A nanobody on a helix-and-strand surface of a Myxococcia protein

The target is a protein from Myxococcia annotated as a serine/threonine protein kinase, and the chain shown may be only one of its domains. The surface covered by the binder combines the exposed face of a helix, a neighboring group of strands and a short loop. It is mixed in character: small and greasy residues lie beside aromatic rings, with basic side chains and an acidic one around them. The binder is a nanobody, a single antibody domain that makes most of its contacts through three loops, CDR1, CDR2 and CDR3. Structures and outcomes alike were computed by a model that judges predicted interfaces; nothing here was measured.

Target sequence: MNRTILACLLALGLTTTACTHDFGVQVPKGFAAVHDGDRYDFRATDAEGVVIGVREKDNDPQGDLAFWSGAIDAKLRAAGYQAVAQKPTESRDGISGRQLRYRIDRGGRDHAFWVTVFVTQGHVVTVEAGGDLAFFAEKEKAIEASIASVSAS
Starting nanobody: QVKLEESGGGSVQTGGSLRLTCAASGRTSNVFIVGWFRQAPGKEREFVSGIILSNGGTGYADSVKGRFTISRDNAKNTVDLQMNSLKPEDTAIYYCAAPRASSTNLYDFPVDYWGQGTQVTVSS

Both chains are numbered sequentially from their first residue. In the starting model, CDR2 lay along one end of the site. The binder's I52 packed against the target's F67, G70 and A71, the side chain of N55 hydrogen-bonded to the backbone of A66, and T58 paired backbone to backbone with D64. CDR3 covered the rest. Y107 packed on R55, K57, I72 and T126 and hydrogen-bonded to T126 and E128, L106 packed on L76, and F109 lay against W68, A71 and K75. The backbones of N105 and D108 both hydrogen-bonded to K75. In the framework, F47 packed on P61 and Y60 paired through its backbone with Q62.

The first trial made three changes to this design: T to Y at position 58 in CDR2, and S to Q at position 102 and F to N at position 109 in CDR3. Following them, the target was predicted to be bound far worse than by the starting design, which remained the best design so far. The model could not settle on a placement for the variant, so its new contacts are unknown. One plausible factor is that N109 replaced an aromatic ring with a small polar group where the target offers W68 and A71.

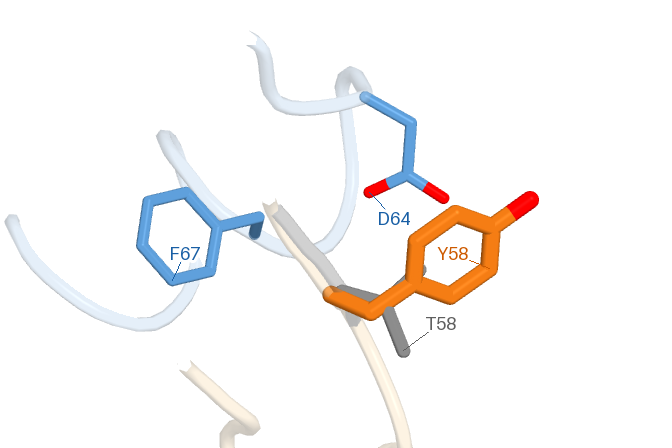
T to Y at position 58, with the old side chain in gray, the new one in orange and the target's D64 and F67 in blue. Only one of the repeated predictions is pictured each time, with dashes for its possible hydrogen bonds; the text goes by what most predictions agree on, which may be fewer bonds.

The second trial changed G to F at position 50 and G to H at position 57, both in CDR2, together with Y to L at position 107 and D to Y at position 108 in CDR3. In this variant the modelled bond with the target was far weaker than in the best design so far, which was kept. Again no reliable placement emerged. L107 could not have made the side-chain hydrogen bonds that Y107 made to T126 and E128, which may have contributed, but the two glycines near F67 had also gained bulk.

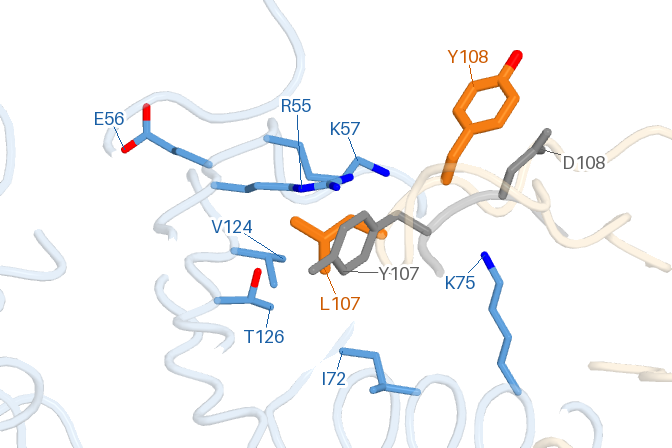
Y to L at position 107 and D to Y at position 108, with the target's R55, K57, I72, K75 and T126 among the residues drawn.

The third trial combined N to Y at position 55 and T to Y at position 58 in CDR2 with F to Y at position 109 in CDR3. Predicted binding went down sharply, and the starting design was again retained. N55 had been hydrogen-bonding to the backbone of A66 and packing on the same residue. A large aromatic side chain probably could not replace so compact a contact, although the uncertain model cannot confirm this.

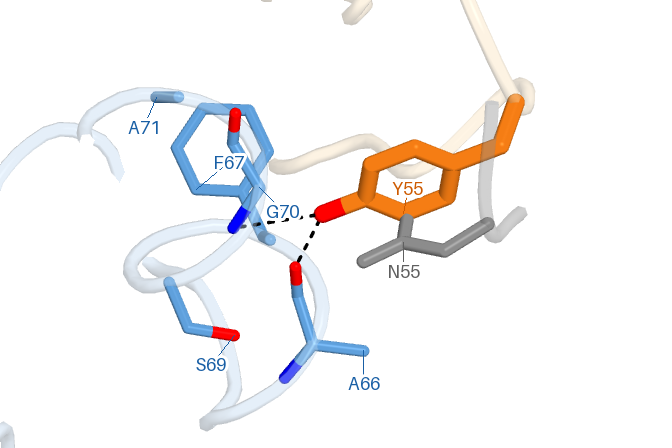
N to Y at position 55, shown with the target's A66, F67, S69, G70 and A71.

In the fourth trial, G became S at position 57 in CDR2, while L became F at position 106 and D became I at position 108 in CDR3. Regarding the target, this variant was predicted to be a far worse binder than the best design so far, and it was set aside. L106 had packed on L76, and D108 had reached K75 through its backbone. The binding arrangement was not resolved with confidence, so the contacts do not show which change did the harm.

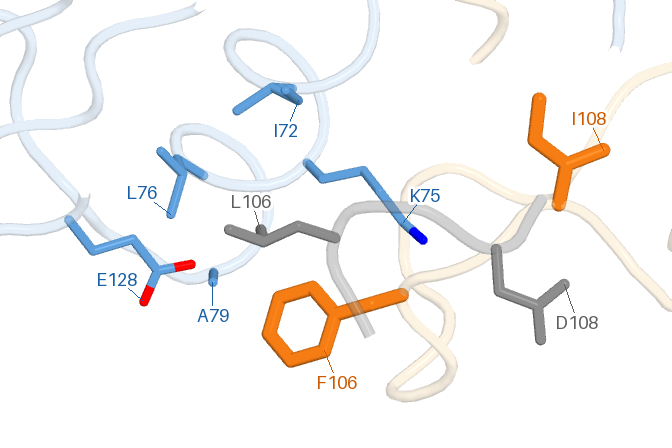
L to F at position 106 and D to I at position 108, laid onto the earlier design's pose, near the target's I72, K75, L76, A79 and E128.

The fifth trial altered CDR3 alone: A to P at position 101, S to G at position 103, N to D at position 105 and Y to F at position 107. Predicted binding after these changes was stronger, and the variant became the best design so far. P101 now packed on K75 and A78, where A101 had made only slight contact. D105 kept its backbone hydrogen bond to K75 and added a salt bridge with R55, a natural pairing of opposite charges. F107 gave up the hydrogen bonds of the tyrosine but packed on W68 and V124 as well as K57, I72 and T126. The backbone of S102 also gained a hydrogen bond to K75, while F109 lost its packing on W68. The four changes arrived together, so none can be credited alone.

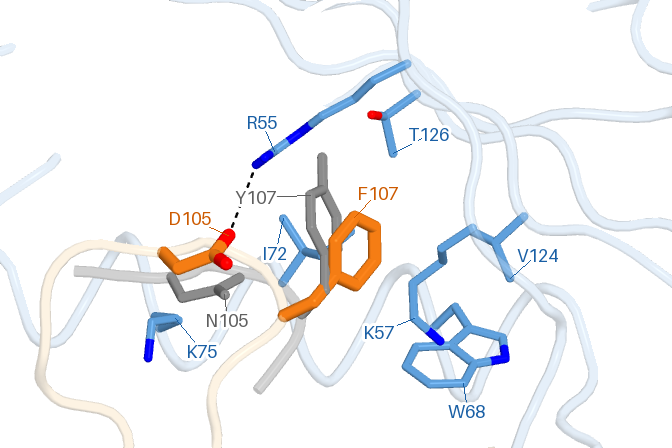
Y to F at position 107 and N to D at position 105, with the target's R55, K57, W68, I72, K75, V124 and T126.

The sixth trial built on that design with I to V at position 52 and N to D at position 55 in CDR2, and L to R at position 106 in CDR3. Following these changes, the target was predicted to be bound far worse than by the best design so far, which was kept. R106 formed a salt bridge with E128, and D55 formed one with R77. Yet D55 also sat near the target's D73, a like charge, and no longer held the backbone of A66, while V52 lost its packing on F67 and A71. The new salt bridges apparently did not repay these losses.

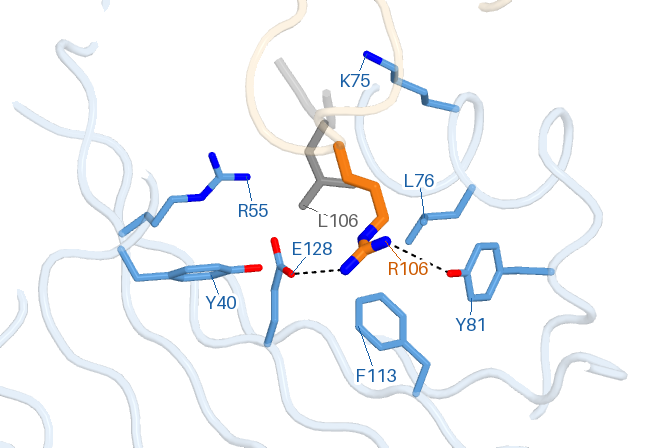
L to R at position 106, shown with the target's L76, F113 and E128 among the residues drawn.

The seventh trial changed G to I at position 57 in CDR2, and G to W at position 103, D to W at position 105 and F to D at position 107 in CDR3. In this variant the modelled bond with the target was far weaker than in the best design so far, which stood unchanged. No dependable pose was available. A likely contributor is the exchange of chemistry: D107 put a charge where F107 had packed on W68, I72 and V124, and W105 removed the acid that had paired with R55.

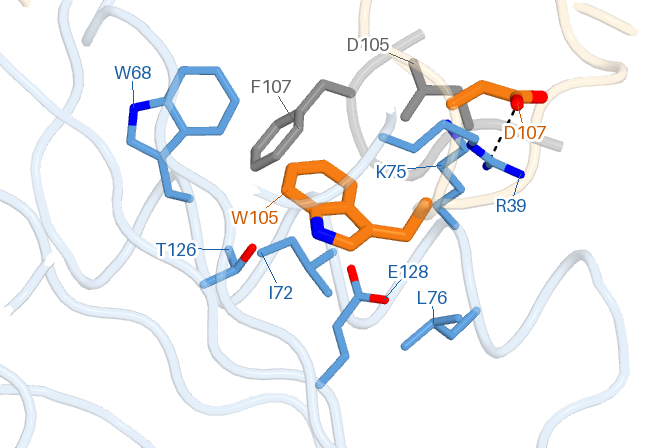
D to W at position 105 and F to D at position 107, with the target's W68, I72, K75 and T126 among the residues drawn.

The eighth trial changed three CDR3 positions: P to F at position 99, S to A at position 102 and P to T at position 110. Predicted binding went up, and this variant became the best design so far. Positions 99 and 110 had no steady contact with the target before or after. A102 kept the backbone hydrogen bond to K75 that S102 had made, and the backbone of G103 gained another to the same residue. That gain may have helped, but the contacts do not separate the three changes.

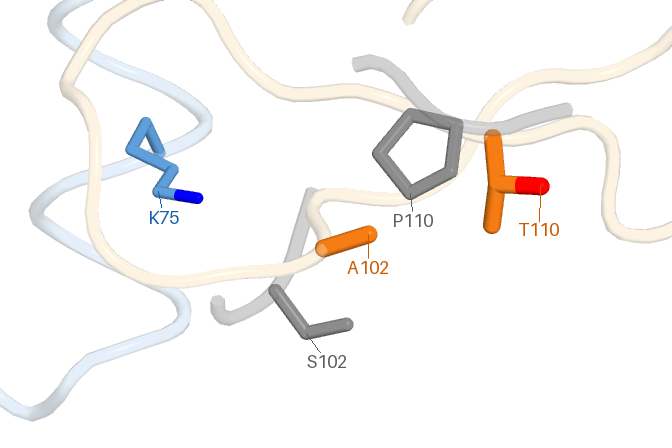
S to A at position 102 and P to T at position 110, shown with the target's K75.

The ninth trial, again within CDR3, changed A to Q at position 102, T to V at position 104 and F to Y at position 107. Regarding the target, the variant was predicted to be a far worse binder than the best design so far, and it was not carried forward. Y107 regained hydrogen bonds to T126 and E128 but lost its packing on W68 and V124. The backbone of G103 also let go of K75. The added polar contacts may not have made up for the lost apolar ones.

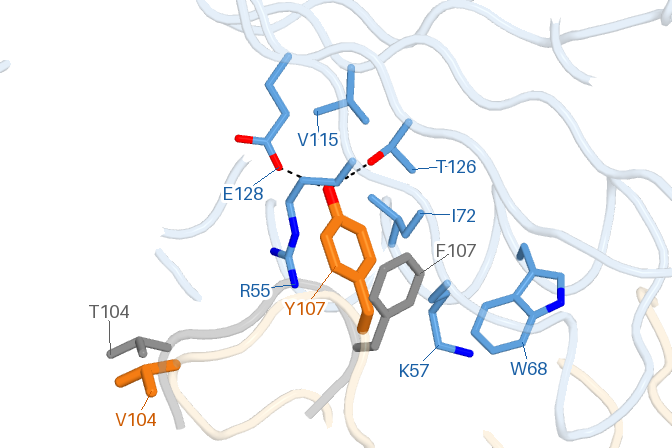
F to Y at position 107 and T to V at position 104, with the target's W68, V115, T126 and E128 among the residues drawn.

The tenth trial paired I to G at position 52 and G to R at position 59 in CDR2 with F to V at position 107 and F to I at position 109 in CDR3. Predicted binding after these changes was far weaker, so the best design so far held its place. The model left the variant's position unclear. Three of the changes shrank apolar side chains that had packed on the target, and lost contact area is a reasonable suspicion.

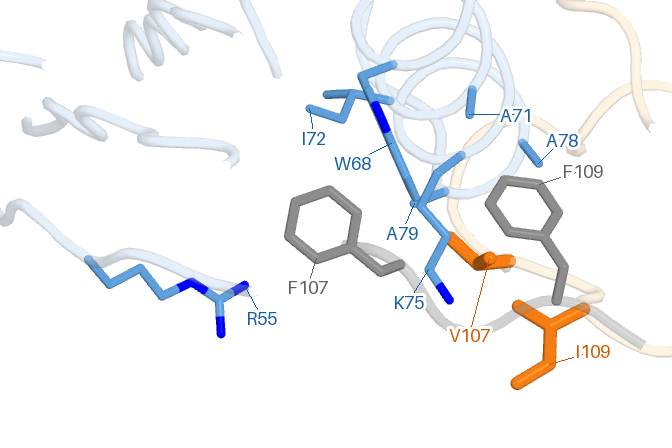
F to V at position 107 and F to I at position 109, laid onto the earlier design's pose, near the target's R55, W68, A71, I72 and K75.

The eleventh trial changed G to E at position 50 in CDR2, and F to L at position 107 and F to I at position 109 in CDR3. Following these changes, the target was predicted to be bound far worse than by the best design so far, which was retained. L107 still packed on R55, K57, I72 and T126 but lost W68 and V124. I109 moved from A71 and K75 to W68, while E50 packed on F67. Smaller, non-aromatic side chains probably filled the site less well.

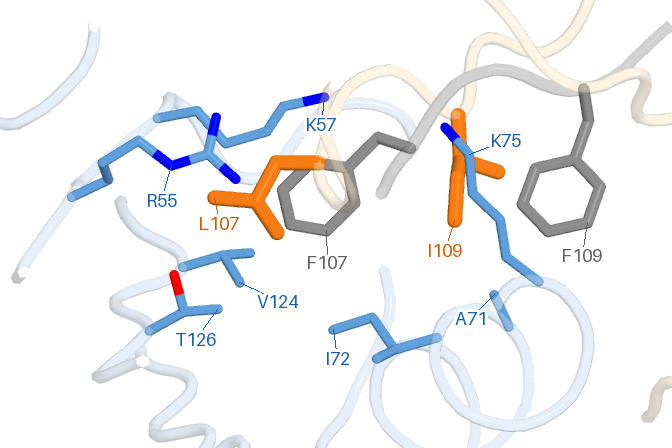
F to L at position 107 and F to I at position 109, with the target's R55, K57, A71, I72, K75, V124 and T126.

The twelfth trial placed P to F at position 101, A to I at position 102 and F to H at position 107 in CDR3. In this variant the modelled bond with the target was far weaker than in the best design so far, which stayed in place. With no trustworthy pose, the contacts offer no explanation. H107 is aromatic but more polar than F107, which may suit the surroundings of W68, I72 and V124 less well.

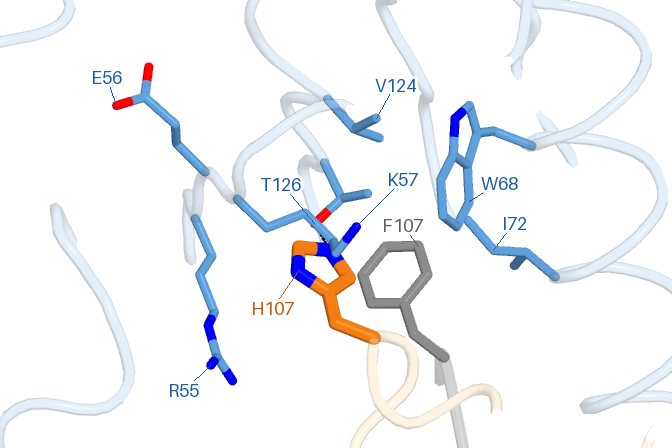
F to H at position 107, shown with the target's R55, K57, W68, I72, V124 and T126 among the residues drawn.

The thirteenth trial changed G to F at position 57 and G to N at position 59 in CDR2, and F to M at position 109 in CDR3. Predicted binding fell heavily, and the best design so far was kept. F57 packed on G70, and the side chain of N59 hydrogen-bonded to the backbone of Q62. However, N55 lost its hold on A66, I33 in CDR1 lost its packing on A71, and M109 made only light contact with W68 and A71. The added bulk in CDR2 may have disturbed N55.

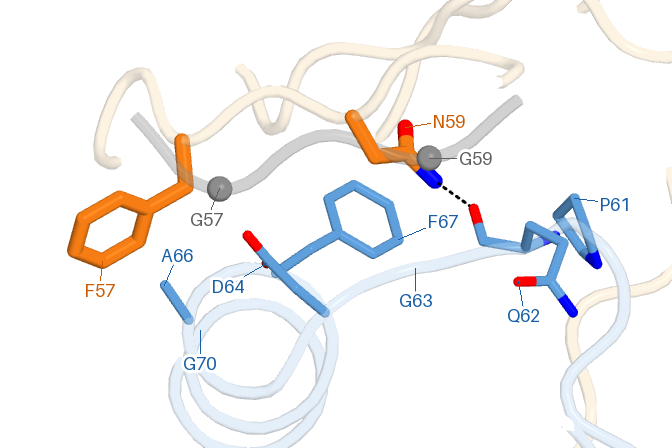
G to N at position 59 and G to F at position 57, with the target's Q62, A66, F67 and G70 among the residues drawn.

The fourteenth trial changed A to Q at position 102, D to N at position 105, F to Y at position 107 and T to K at position 110, all in CDR3. Regarding the target, this was predicted to be a far worse binder than the best design so far, which was left as it was. N105 kept the backbone hydrogen bond to K75 but, being neutral, lost the salt bridge with R55. Y107 hydrogen-bonded to T126 yet no longer packed on I72 or V124. These losses together plausibly account for the drop.

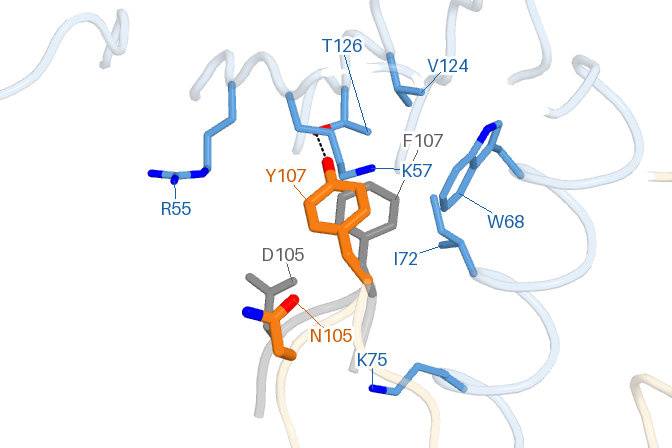
F to Y at position 107 and D to N at position 105, with the target's R55, W68, I72, K75 and T126 among the residues drawn.

The fifteenth trial changed I to T at position 52 and G to R at position 59 in CDR2, and P to N at position 101 and D to K at position 105 in CDR3. Predicted binding after these changes was far weaker, and the best design so far was retained. The variant did gain contacts: R59 hydrogen-bonded to the backbone of P61 and packed on Q62, F67 and W68, and N101 hydrogen-bonded to K75. But K105 lost the salt bridge and brought a positive charge toward the basic R55, a likely penalty.

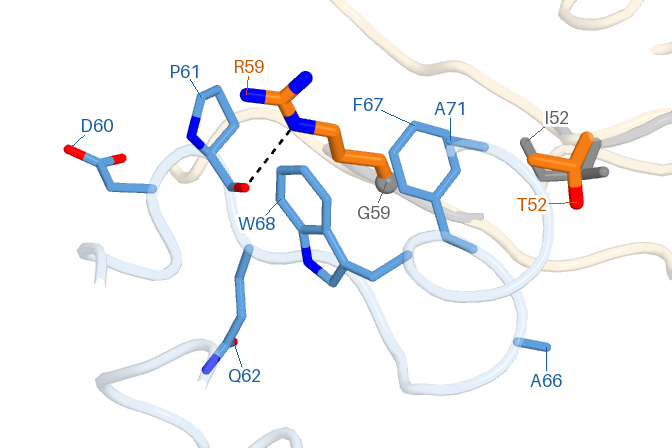
G to R at position 59 and I to T at position 52, with the target's P61, Q62, F67, W68 and A71 among the residues drawn.

The sixteenth trial made three changes in CDR2: I to Y at position 52, G to N at position 57 and T to V at position 58. Following them, the target was predicted to be bound far worse than by the best design so far, which was kept. The whole pose shifted. Y52 packed on G70, A71 and A74 but not F67, N55 lost A66, V58 lost the hydrogen bonds to D64, and F47 moved from P61 to F67. The larger side chain at position 52 may have helped to force the shift, though the changes cannot be separated.

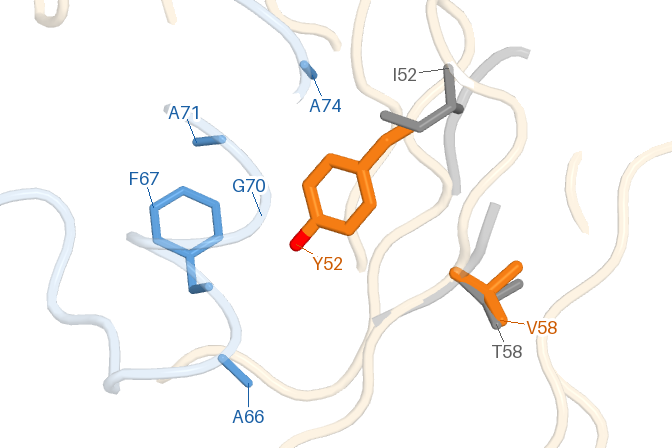
I to Y at position 52 and T to V at position 58, with the old binder laid onto the new pose, near the target's A66, F67, G70, A71 and A74.

The overall best was therefore the design from the eighth trial, predicted to bind far better than the starting nanobody.

Final nanobody: QVKLEESGGGSVQTGGSLRLTCAASGRTSNVFIVGWFRQAPGKEREFVSGIILSNGGTGYADSVKGRFTISRDNAKNTVDLQMNSLKPEDTAIYYCAAFRPAGTDLFDFTVDYWGQGTQVTVSS

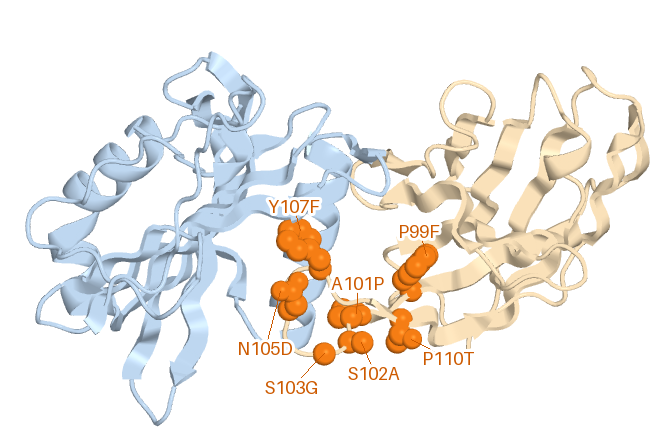
The whole final complex, with the target in pale blue, the binder in pale orange and the side chains that differ from the start as orange spheres.

For this target, the predictions favor a binder whose CDR3 presents an aromatic, apolar side chain at position 107, facing W68, I72 and V124. Phenylalanine was part of the improved designs, and every variant with tyrosine, leucine, valine, histidine or aspartate there in its place fell far behind, though always alongside other changes. Position 109 likewise favored phenylalanine over the alternatives tried. At position 105 an acid suits the basic R55, while the backbone nearby holds K75. Small residues at positions 102 and 103 accompanied the gains, as did proline at 101. Leucine at 106 suits the greasy L76, and neither replacement tried there did well.

In CDR2, the predictions favor isoleucine at 52 against F67, G70 and A71, asparagine at 55 to hold the backbone of A66, and threonine at 58, whose backbone meets D64. Glycines at 50, 57 and 59 are best left small, since every variant that enlarged one was predicted to be far worse. Those variants carried other changes too, so each of these preferences is a lead rather than a proven rule. The broader caution is to avoid trading apolar packing for isolated polar contacts, placing a positive charge near R55, or counting a new salt bridge as a gain when established contacts are lost.